Interviewer: The target is an RlpA-like double-psi beta-barrel domain-containing protein from Meloidogyne, or possibly one domain of it: MIYTFLILLSIFGYTIEETKVVSPAFTNAQTCLKEENTNGPIYAQLNKEIQNGHFTMYGRAEKQGRGACGFDINTPDMSAAVSGSLFNNSAKWPESCLPDKRTVANDPVCMSKCVQVTYKGNTLTVPINNMCGGCAIDHVDFTDQAFLWLEPGGYTVGDAKGATIKYVRC

The starting design is a 72-residue minibinder: MSSYKELYEIFKKALKKEQKKNPNIIKKFKELKKKGLSEEYNGLMKKIAKKNNLEELVEMIEKGEITESFLF

The predicted pose of the binder on its target:
């Protein structure tokens, strides 16, 4: 389900927009994960605003295959790779209940977690489905589709600064 | 089977070794990523993984299971 909340400041032609991208494909994949293992570094960060963060882009979602959570990156196209420090060192890769029986990460950061980024007044919330090994928690690495929603400059900008970052339950 | 984070830590050691021989290697990866040069980026990762006998990682790169976000 995609929610878009649009506030128009038409006097200046300025748009303030908020959207949350949680697709049926992502929701279905979550039914094959369990939250019984509730320990993990992600819980220390939930609902905490991180100021002066930044975000980068790492490629078109459909070109990336599957990532650190075991899902295809295009589930959904607008999605995020987050700091390796939010992943458990010893997360297991059990066989999933998905039709192809692929292995998926049994890691709380992969279990219905989203990242919310506010940049120049616009707010995007997307699922976490991947890892950025060298990112700190103030750095999100988006699929191109997510980056371009926040910063239309794309690869010309490459690393957009001055963002507020918050890790949340989807 | 190794976790994604374990593979990252193993590759990071190999990359640190490569950096001693090629001090600009981190800059090269960052430039390729910033420019969206995905094929060259993945090729460079695979070259380093092969050089360091990281066969599981090489296979995952070839299957598209290691994304450009893997390093930074």
């Amino acid at each position: 389900m995609i929610y878009t909340f649009l506030i128009l400041l038409s006097i200046f032609g300025y748009t303030i927009e908020e959207t949350k991208v949680v697709s049926p494909a992502f929701t279905n994949a979550q039914t094959c994960l369990k939250e019984e293992n509730t320990n993990g570094p992600i819980y220390a960060q939930l609902n905490k605003e991180i100021q002066n963060g930044h975000f980068t882009m790492y490629g078109r979602a459909e070109k990336q295959g599957r990532g650190a959570c075991g899902f295809d990156i295009n589930t959904p196209d607008m999605s995020a790779a987050v700091s390796g420090s939010l992943f458990n060192n010893s997360a297991k890769w059990p066989e999933s209940c998905l039709p192809d029986k692929r292995t998926v990460a049994n890691d709380p950061v992969c279990m219905s977690k989203c990242v919310q980024v506010t940049y120049k007044g616009n707010t995007l919330t997307v699922p976490i489905n991947n890892m950025c090994g060298g990112c700190a928690i103030d750095h999100v690495d988006f699929t191109d589709q997510a980056f371009l929603w926040l910063e239309p400059g794309g690869y010309t900008v490459g690393d957009a600064k001055g963002a507020t970052i918050k890790y949340v339950r989807c | 089977m190794s976790s994604y984070k374990e593979l990252y830590e193993i590759f990071k050691k190999a990359l640190k070794k490569e950096q001693k021989k090629n001090p600009n290697i981190i800059k090269k990866f960052k430039e390729l990523k910033k420019k969206g040069l995905s094929e060259e980026y993945n090729g460079l990762m695979k070259k380093i993984a092969k050089k360091n006998n990281l066969e599981e990682l090489v296979e995952m790169i070839e299957k598209g299971e290691i994304t450009e976000s893997f390093l930074f």

How does it sit?

Designer: Every structure and outcome here is computed, not measured. The binder's first helix lays Tyr4 and Tyr8 against target Met131, while Lys33, on its second helix, forms a salt bridge with target Asp141. In its C-terminal loop, Glu65 pairs with target Arg66, Ser69 rests on target Tyr58, and Phe70 and Leu71 make backbone hydrogen bonds to target Gly133 and Gly134.

Interviewer: What does E65I+I66Y+F72L do?

Designer: Predicted affinity decreases. Binder Tyr66 gains a backbone hydrogen bond to target Arg66, but Ile65 cannot keep the salt bridge, and Phe70 loses its bond to target Gly133. Binder Leu72, like the phenylalanine, only grazes the target. The start remains the running best.

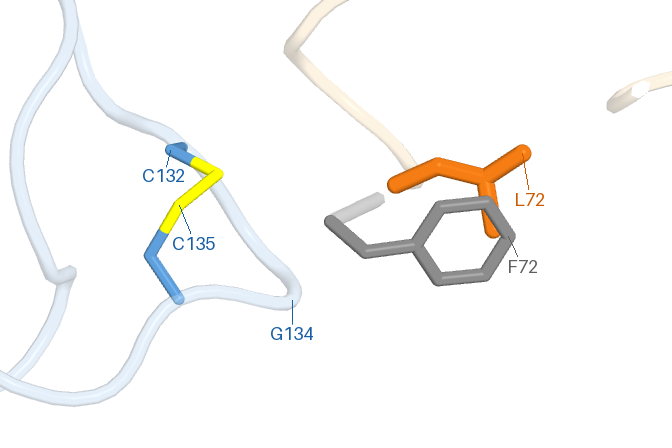
F72L beside target Cys132, Gly134 and Cys135, with the old side chain gray, the new one orange and target residues blue. Throughout, dashed lines are the polar contacts of just the one model drawn; the discussion ignores those that don't recur across predictions.

Interviewer: And G36Y+S69I?

Designer: Predicted binding is weaker. Binder Tyr36 adds packing against target Met57, Tyr58, Gly59 and Tyr155. However, Ile69 gives up serine's contact with target Tyr58 and hydrogen bond to target Asp141, and the salt bridge to target Arg66 goes. Those losses may outweigh the added surface.

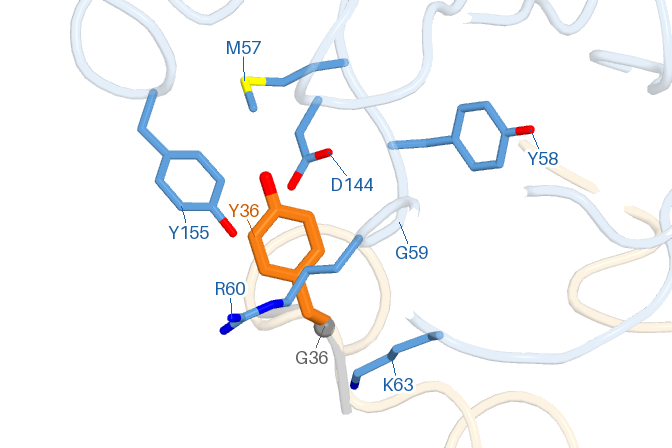
G36Y near target Met57, Tyr58, Gly59 and Tyr155, with the old binder laid onto the new pose.

Interviewer: What about E65V+E68D?

Designer: The modelled interface improves, making this the running best. Binder Val65 trades the salt bridge for a backbone hydrogen bond to target Gly67. Where binder Glu68 hardly reached the target, the shorter Asp68 lies against Tyr58 and bonds to the Gly59 backbone. Either substitution could be responsible.

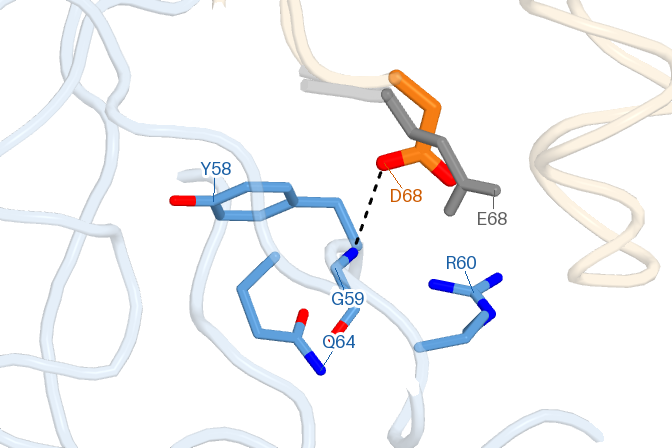
E68D with target Tyr58, Gly59, Arg60 and Gln64.

Interviewer: How does M1I+K33T fare?

Designer: Predicted affinity drops sharply. Binder Met1 leaned on target Trp93, and Lys33 paired with target Asp141; neither replacement keeps a steady contact. Threonine is uncharged and probably too short to span that gap.

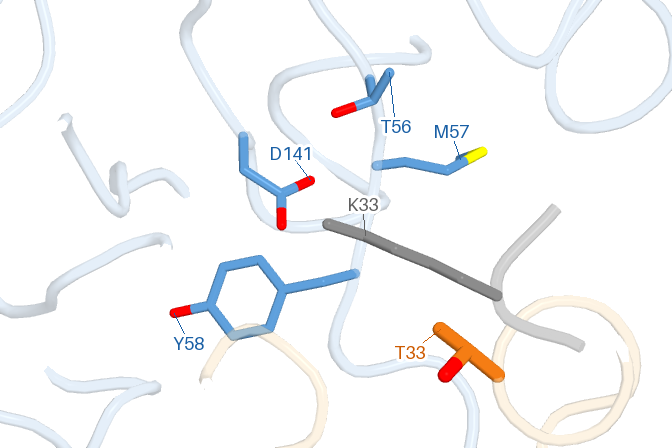
K33T with target Thr56, Met57, Tyr58 and Asp141.

Interviewer: What happens with Y8K+L71M?

Designer: The pair is expected to hurt badly. Binder Lys8 still bonds to the target's Gly133 backbone but loses the ring's packing on Met131. Binder Met71 loses the backbone bond to target Gly134. Both changes seem to loosen the hold on one stretch of target.

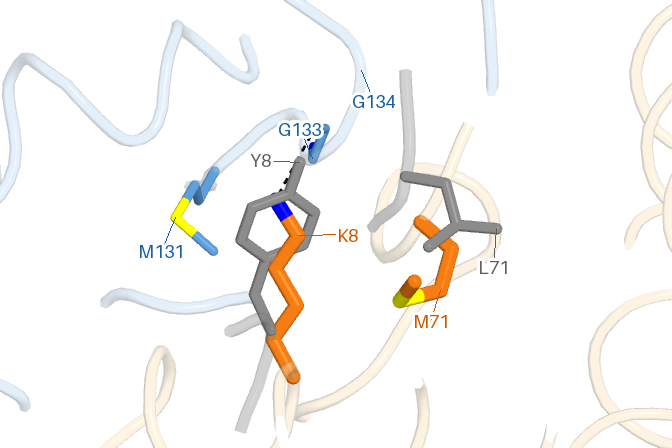
Y8K and L71M with target Met131, Gly133 and Gly134.

Interviewer: And K34R+S38A?

Designer: Predicted binding is stronger, and this becomes the running best. Binder Lys34 only brushed target Tyr155, whereas Arg34 makes a backbone hydrogen bond with target Arg60. Binder Ala38 settles against target Lys63, where serine had no steady partner. Together they appear to broaden the interface.

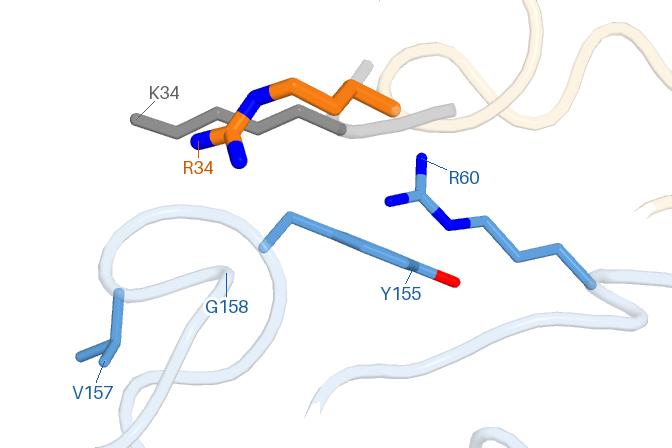
K34R with target Arg60, Tyr155, Val157 and Gly158.

Interviewer: What comes of S2R+V65E?

Designer: Predicted affinity is lower. Binder Glu65 regains the salt bridge with target Arg66 but gives up the backbone bond to target Gly67. Binder Arg2 gains a backbone hydrogen bond with target Trp93. These contacts don't readily explain the decline.

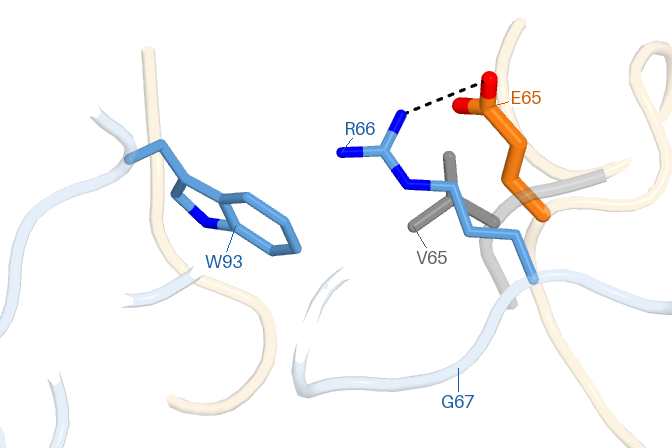
V65E with target Arg66, Gly67 and Trp93.

Interviewer: What about E6A+K33R?

Designer: The modelled interface deteriorates. Binder Arg33 keeps the salt bridge to target Asp141 and bonds to the target's Met57 backbone, but loses lysine's packing on target Tyr58. Binder position 6 skims target Asn89 either way. Positive charge alone may not suffice at position 33.

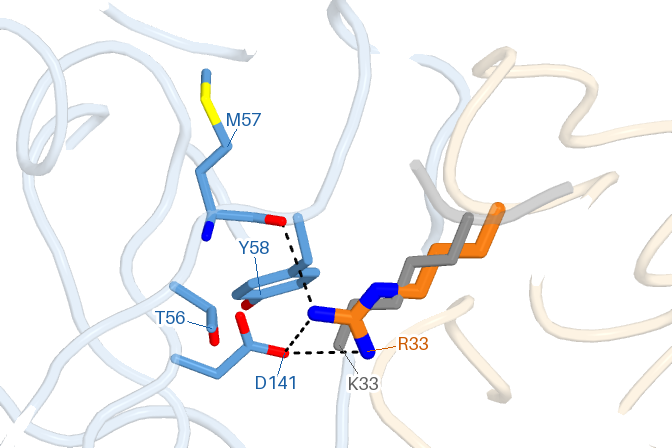
K33R with target Thr56, Met57, Tyr58 and Asp141.

Interviewer: How about S2A+D68W?

Designer: Predicted binding is much weaker. Binder Trp68 covers target Tyr58 and Gly59 and hydrogen-bonds to target Gln64 and the Tyr58 backbone, replacing aspartate's bond to Gly59. Binder Ala2 stays marginal, like the serine. The ring may be too bulky here, though its contacts show no obvious penalty.

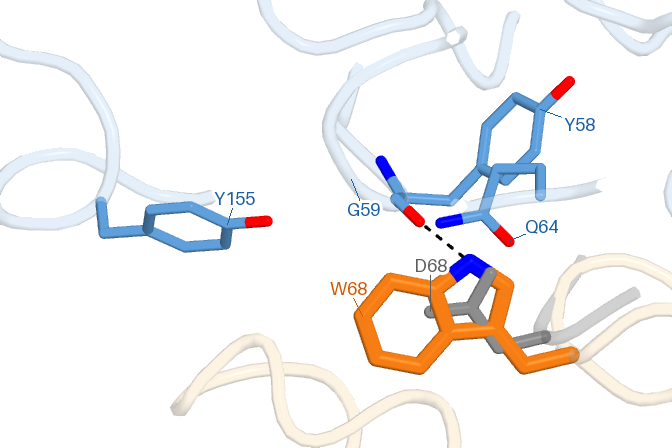
D68W with target Tyr58, Gly59, Gln64 and Tyr155.

Interviewer: And Y4R+K33F+V65E?

Designer: Predicted affinity falls steeply, and the mutant has no reliable pose, so its new contacts are unknown. It removes the binder's Tyr4 ring from target Gly67, Ala68, Trp93 and Met131, along with the charge that paired with target Asp141. Losing both is a plausible cause.

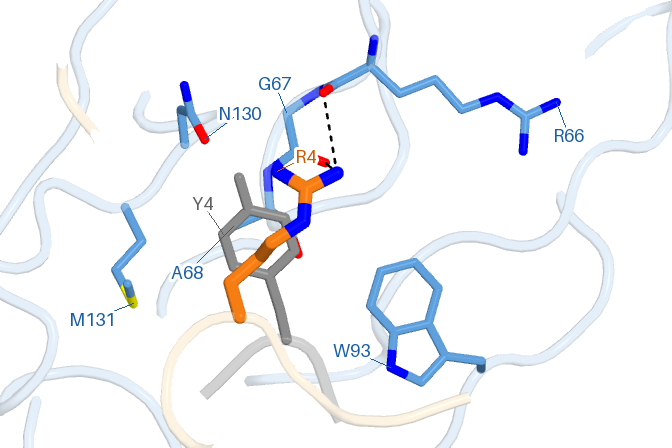
Y4R with target Arg66, Gly67, Ala68, Trp93 and Met131.

Interviewer: What does E39D+E55K+V65E do?

Designer: Predicted affinity increases, so all three carry forward into the running best. Binder Asp39 reaches target Ala61 and bonds to the target's Glu62 backbone despite their like charges; the glutamate had no steady contact. Binder Glu65 restores the Arg66 salt bridge, and Arg34 gains a bond to the target's Val157 backbone. Binder position 55 stays off the interface. Since V65E also appears in mutants that fare worse, its partners probably matter.

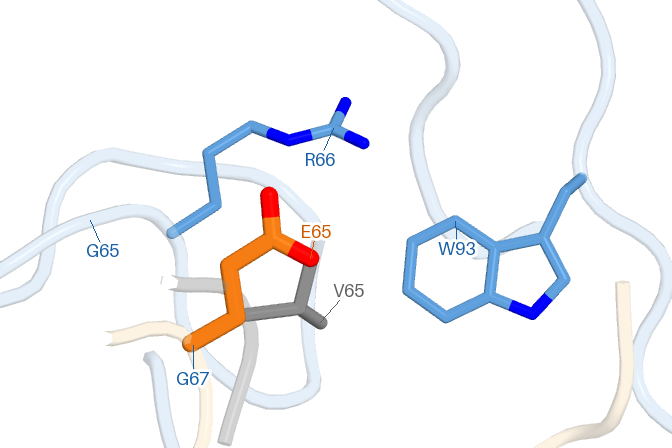
V65E with target Gly65, Arg66, Gly67 and Trp93.

Interviewer: What about Y4S+D68E+S69A?

Designer: The modelled interface deteriorates markedly. Binder Ser4 still touches target Ala68 and Met131 but loses tyrosine's contacts with Arg66, Gly67 and Trp93. Binder Ala69 lacks the hydroxyl that now bonds to target Asn130. Binder Glu68 keeps aspartate's contacts, so the other two look likelier causes.

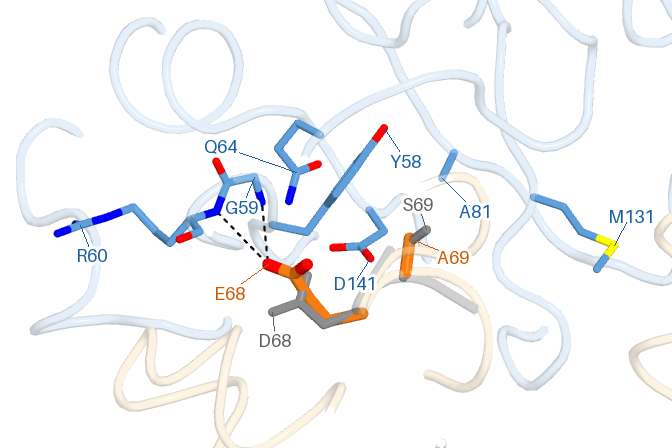
S69A and D68E with target Tyr58, Gly59, Met131 and Asp141.

Interviewer: And S69E+L71V?

Designer: Predicted binding is far weaker. Binder Glu69 loses the bond to target Asn130 and puts a negative charge beside target Asp141, which probably repels it. Binder Val71 loses the backbone bond to target Gly134, just as methionine did.

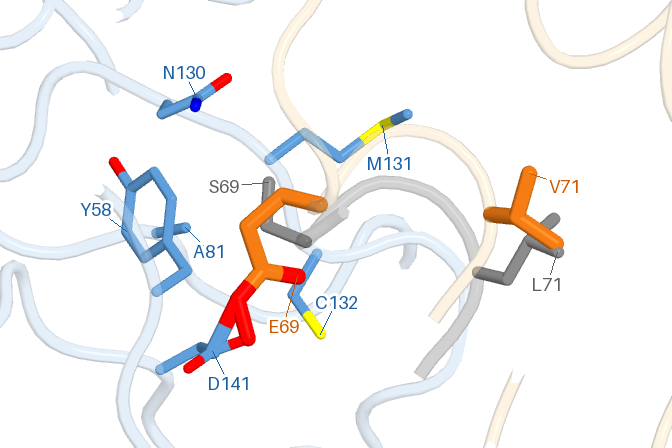
S69E and L71V with target Tyr58, Ala81, Asn130 and Asp141.

Interviewer: How does K63R+D68P fare?

Designer: Predicted affinity is essentially unchanged, and the running best stays. Binder Pro68 loses the hydrogen bond to target Gly59 but lies against both it and Tyr58, suggesting that a compact fit can suffice. Binder position 63 goes from glancing contact to nothing steady.

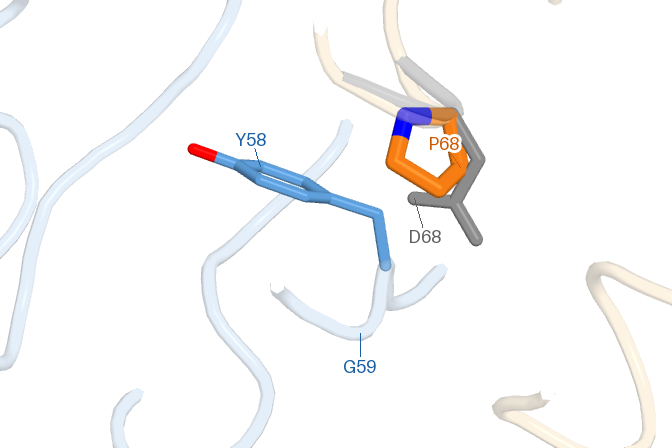
D68P with target Tyr58 and Gly59.

Interviewer: What happens with A38M+F72V?

Designer: Predicted affinity is much lower. Binder Val72 gains packing on target Cys132, Gly134 and Cys135. But where binder Ala38 nestled against target Gly59 and Ala61, Met38 meets Gln64 instead, and Arg34 loses its bond to target Val157. Methionine may be too large for that close approach.

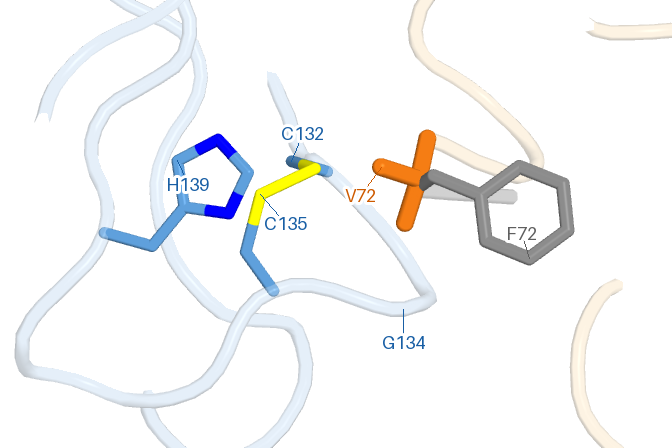
F72V with target Cys132, Gly134, Cys135 and His139.

Interviewer: And G64S+L71P?

Designer: This combination is expected to hurt considerably. Binder Ser64 shifts glycine's backbone bond from target Gly65 to Arg66, while Pro71 keeps the bond to target Gly134. Binder Ala38 and Asp39 lose packing on target Gly59 and Ala61, respectively. Both substitutions restrict the backbone, which might unsettle the loop.

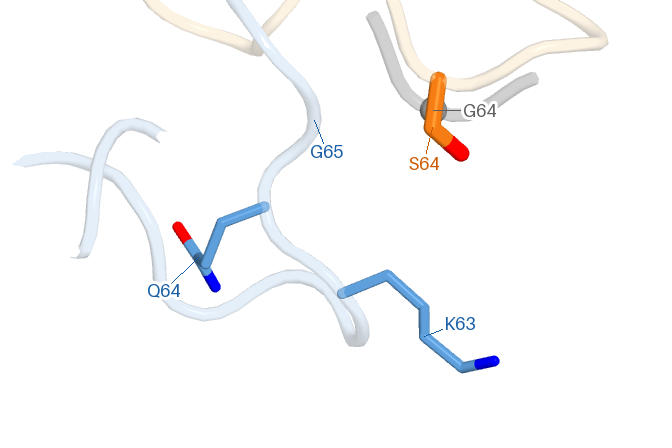
G64S with target Lys63, Gln64 and Gly65.

Interviewer: What about S3Y+K63T+G64P?

Designer: Predicted binding weakens greatly. Binder Tyr3 loses serine's hydrogen bond to the target's Asn89 backbone, and Thr63 has no steady partner. Binder Pro64, which lacks an amide hydrogen, loses the backbone bond to target Gly65. Again, the loop may need glycine's flexibility.

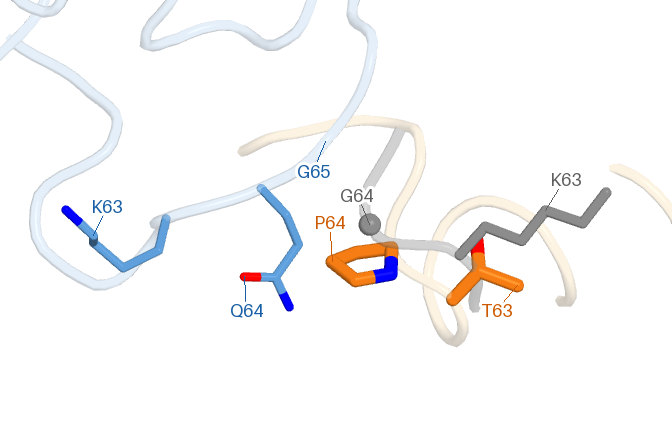
G64P and K63T with target Lys63, Gln64 and Gly65.

Interviewer: And K5S+K63S+E65D?

Designer: Predicted affinity holds about level, so the substitutions are not kept. Binder Ser5 exchanges lysine's contacts with target Gly84 for a hydrogen bond to Asn89, and Ser63 remains peripheral. Binder Asp65 swaps the salt bridge for a bond to the target's Arg66 backbone, suggesting that the charge pair is replaceable.

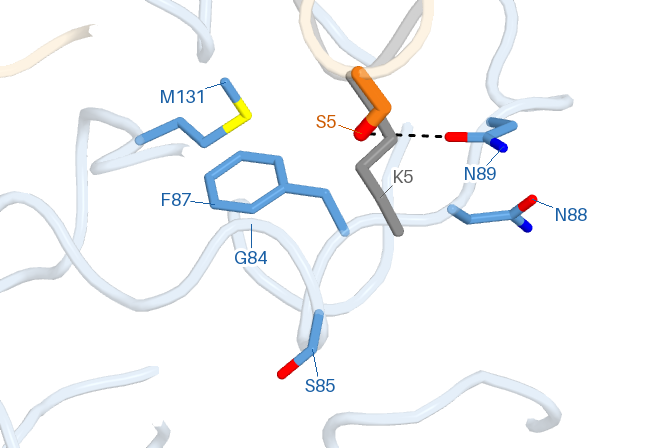
K5S with target Gly84, Phe87, Asn88 and Asn89.

Interviewer: Which design is best overall?

Designer: The one carrying K34R+S38A+E39D+E55K+E68D, with position 65 back at glutamate. Its interface is confidently modelled, and its predicted binding is far stronger than the start's: MSSYKELYEIFKKALKKEQKKNPNIIKKFKELKRKGLADEYNGLMKKIAKKNNLKELVEMIEKGEITDSFLF

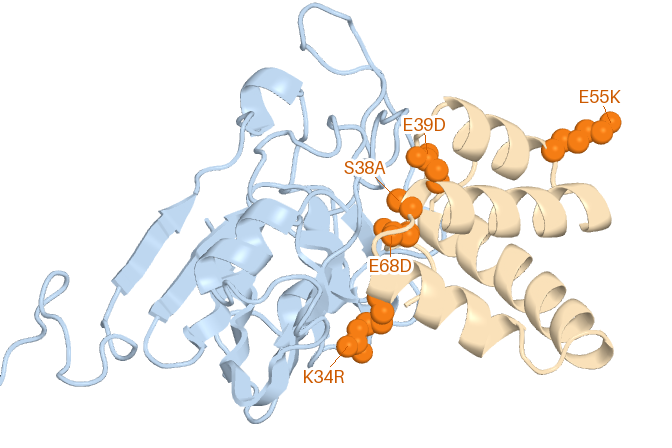
The final complex, target pale blue and binder pale orange, with side chains that differ from the start as orange spheres.

Interviewer: So what does this target want from a binder?

Designer: No substitution appears alone, so each preference is an inference. The predictions favor tyrosines at binder positions 4 and 8, covering target Met131 and nearby backbone, and lysine at 33, reaching target Asp141 beside Tyr58. They favor Arg34 with small Ala38 and short Asp39, which extend the interface to target Val157, Gly59 and Ala61.

In the binder's C-terminal loop, they favor flexible Gly64, a compact aspartate or proline at 68 against target Tyr58, and a small hydroxyl at 69 for target Asn130. Phe70 and Leu71 supply backbone bonds to target Gly133 and Gly134, and every mutant replacing that leucine fares far worse. Binder positions 5, 63 and 65 look more tolerant.

They disfavor removing those tyrosines or Lys33, adding bulk at binder positions 38, 68 or 69, stiffening position 64, and placing an acid beside target Asp141. Extra contacts alone are no assurance of stronger predicted binding.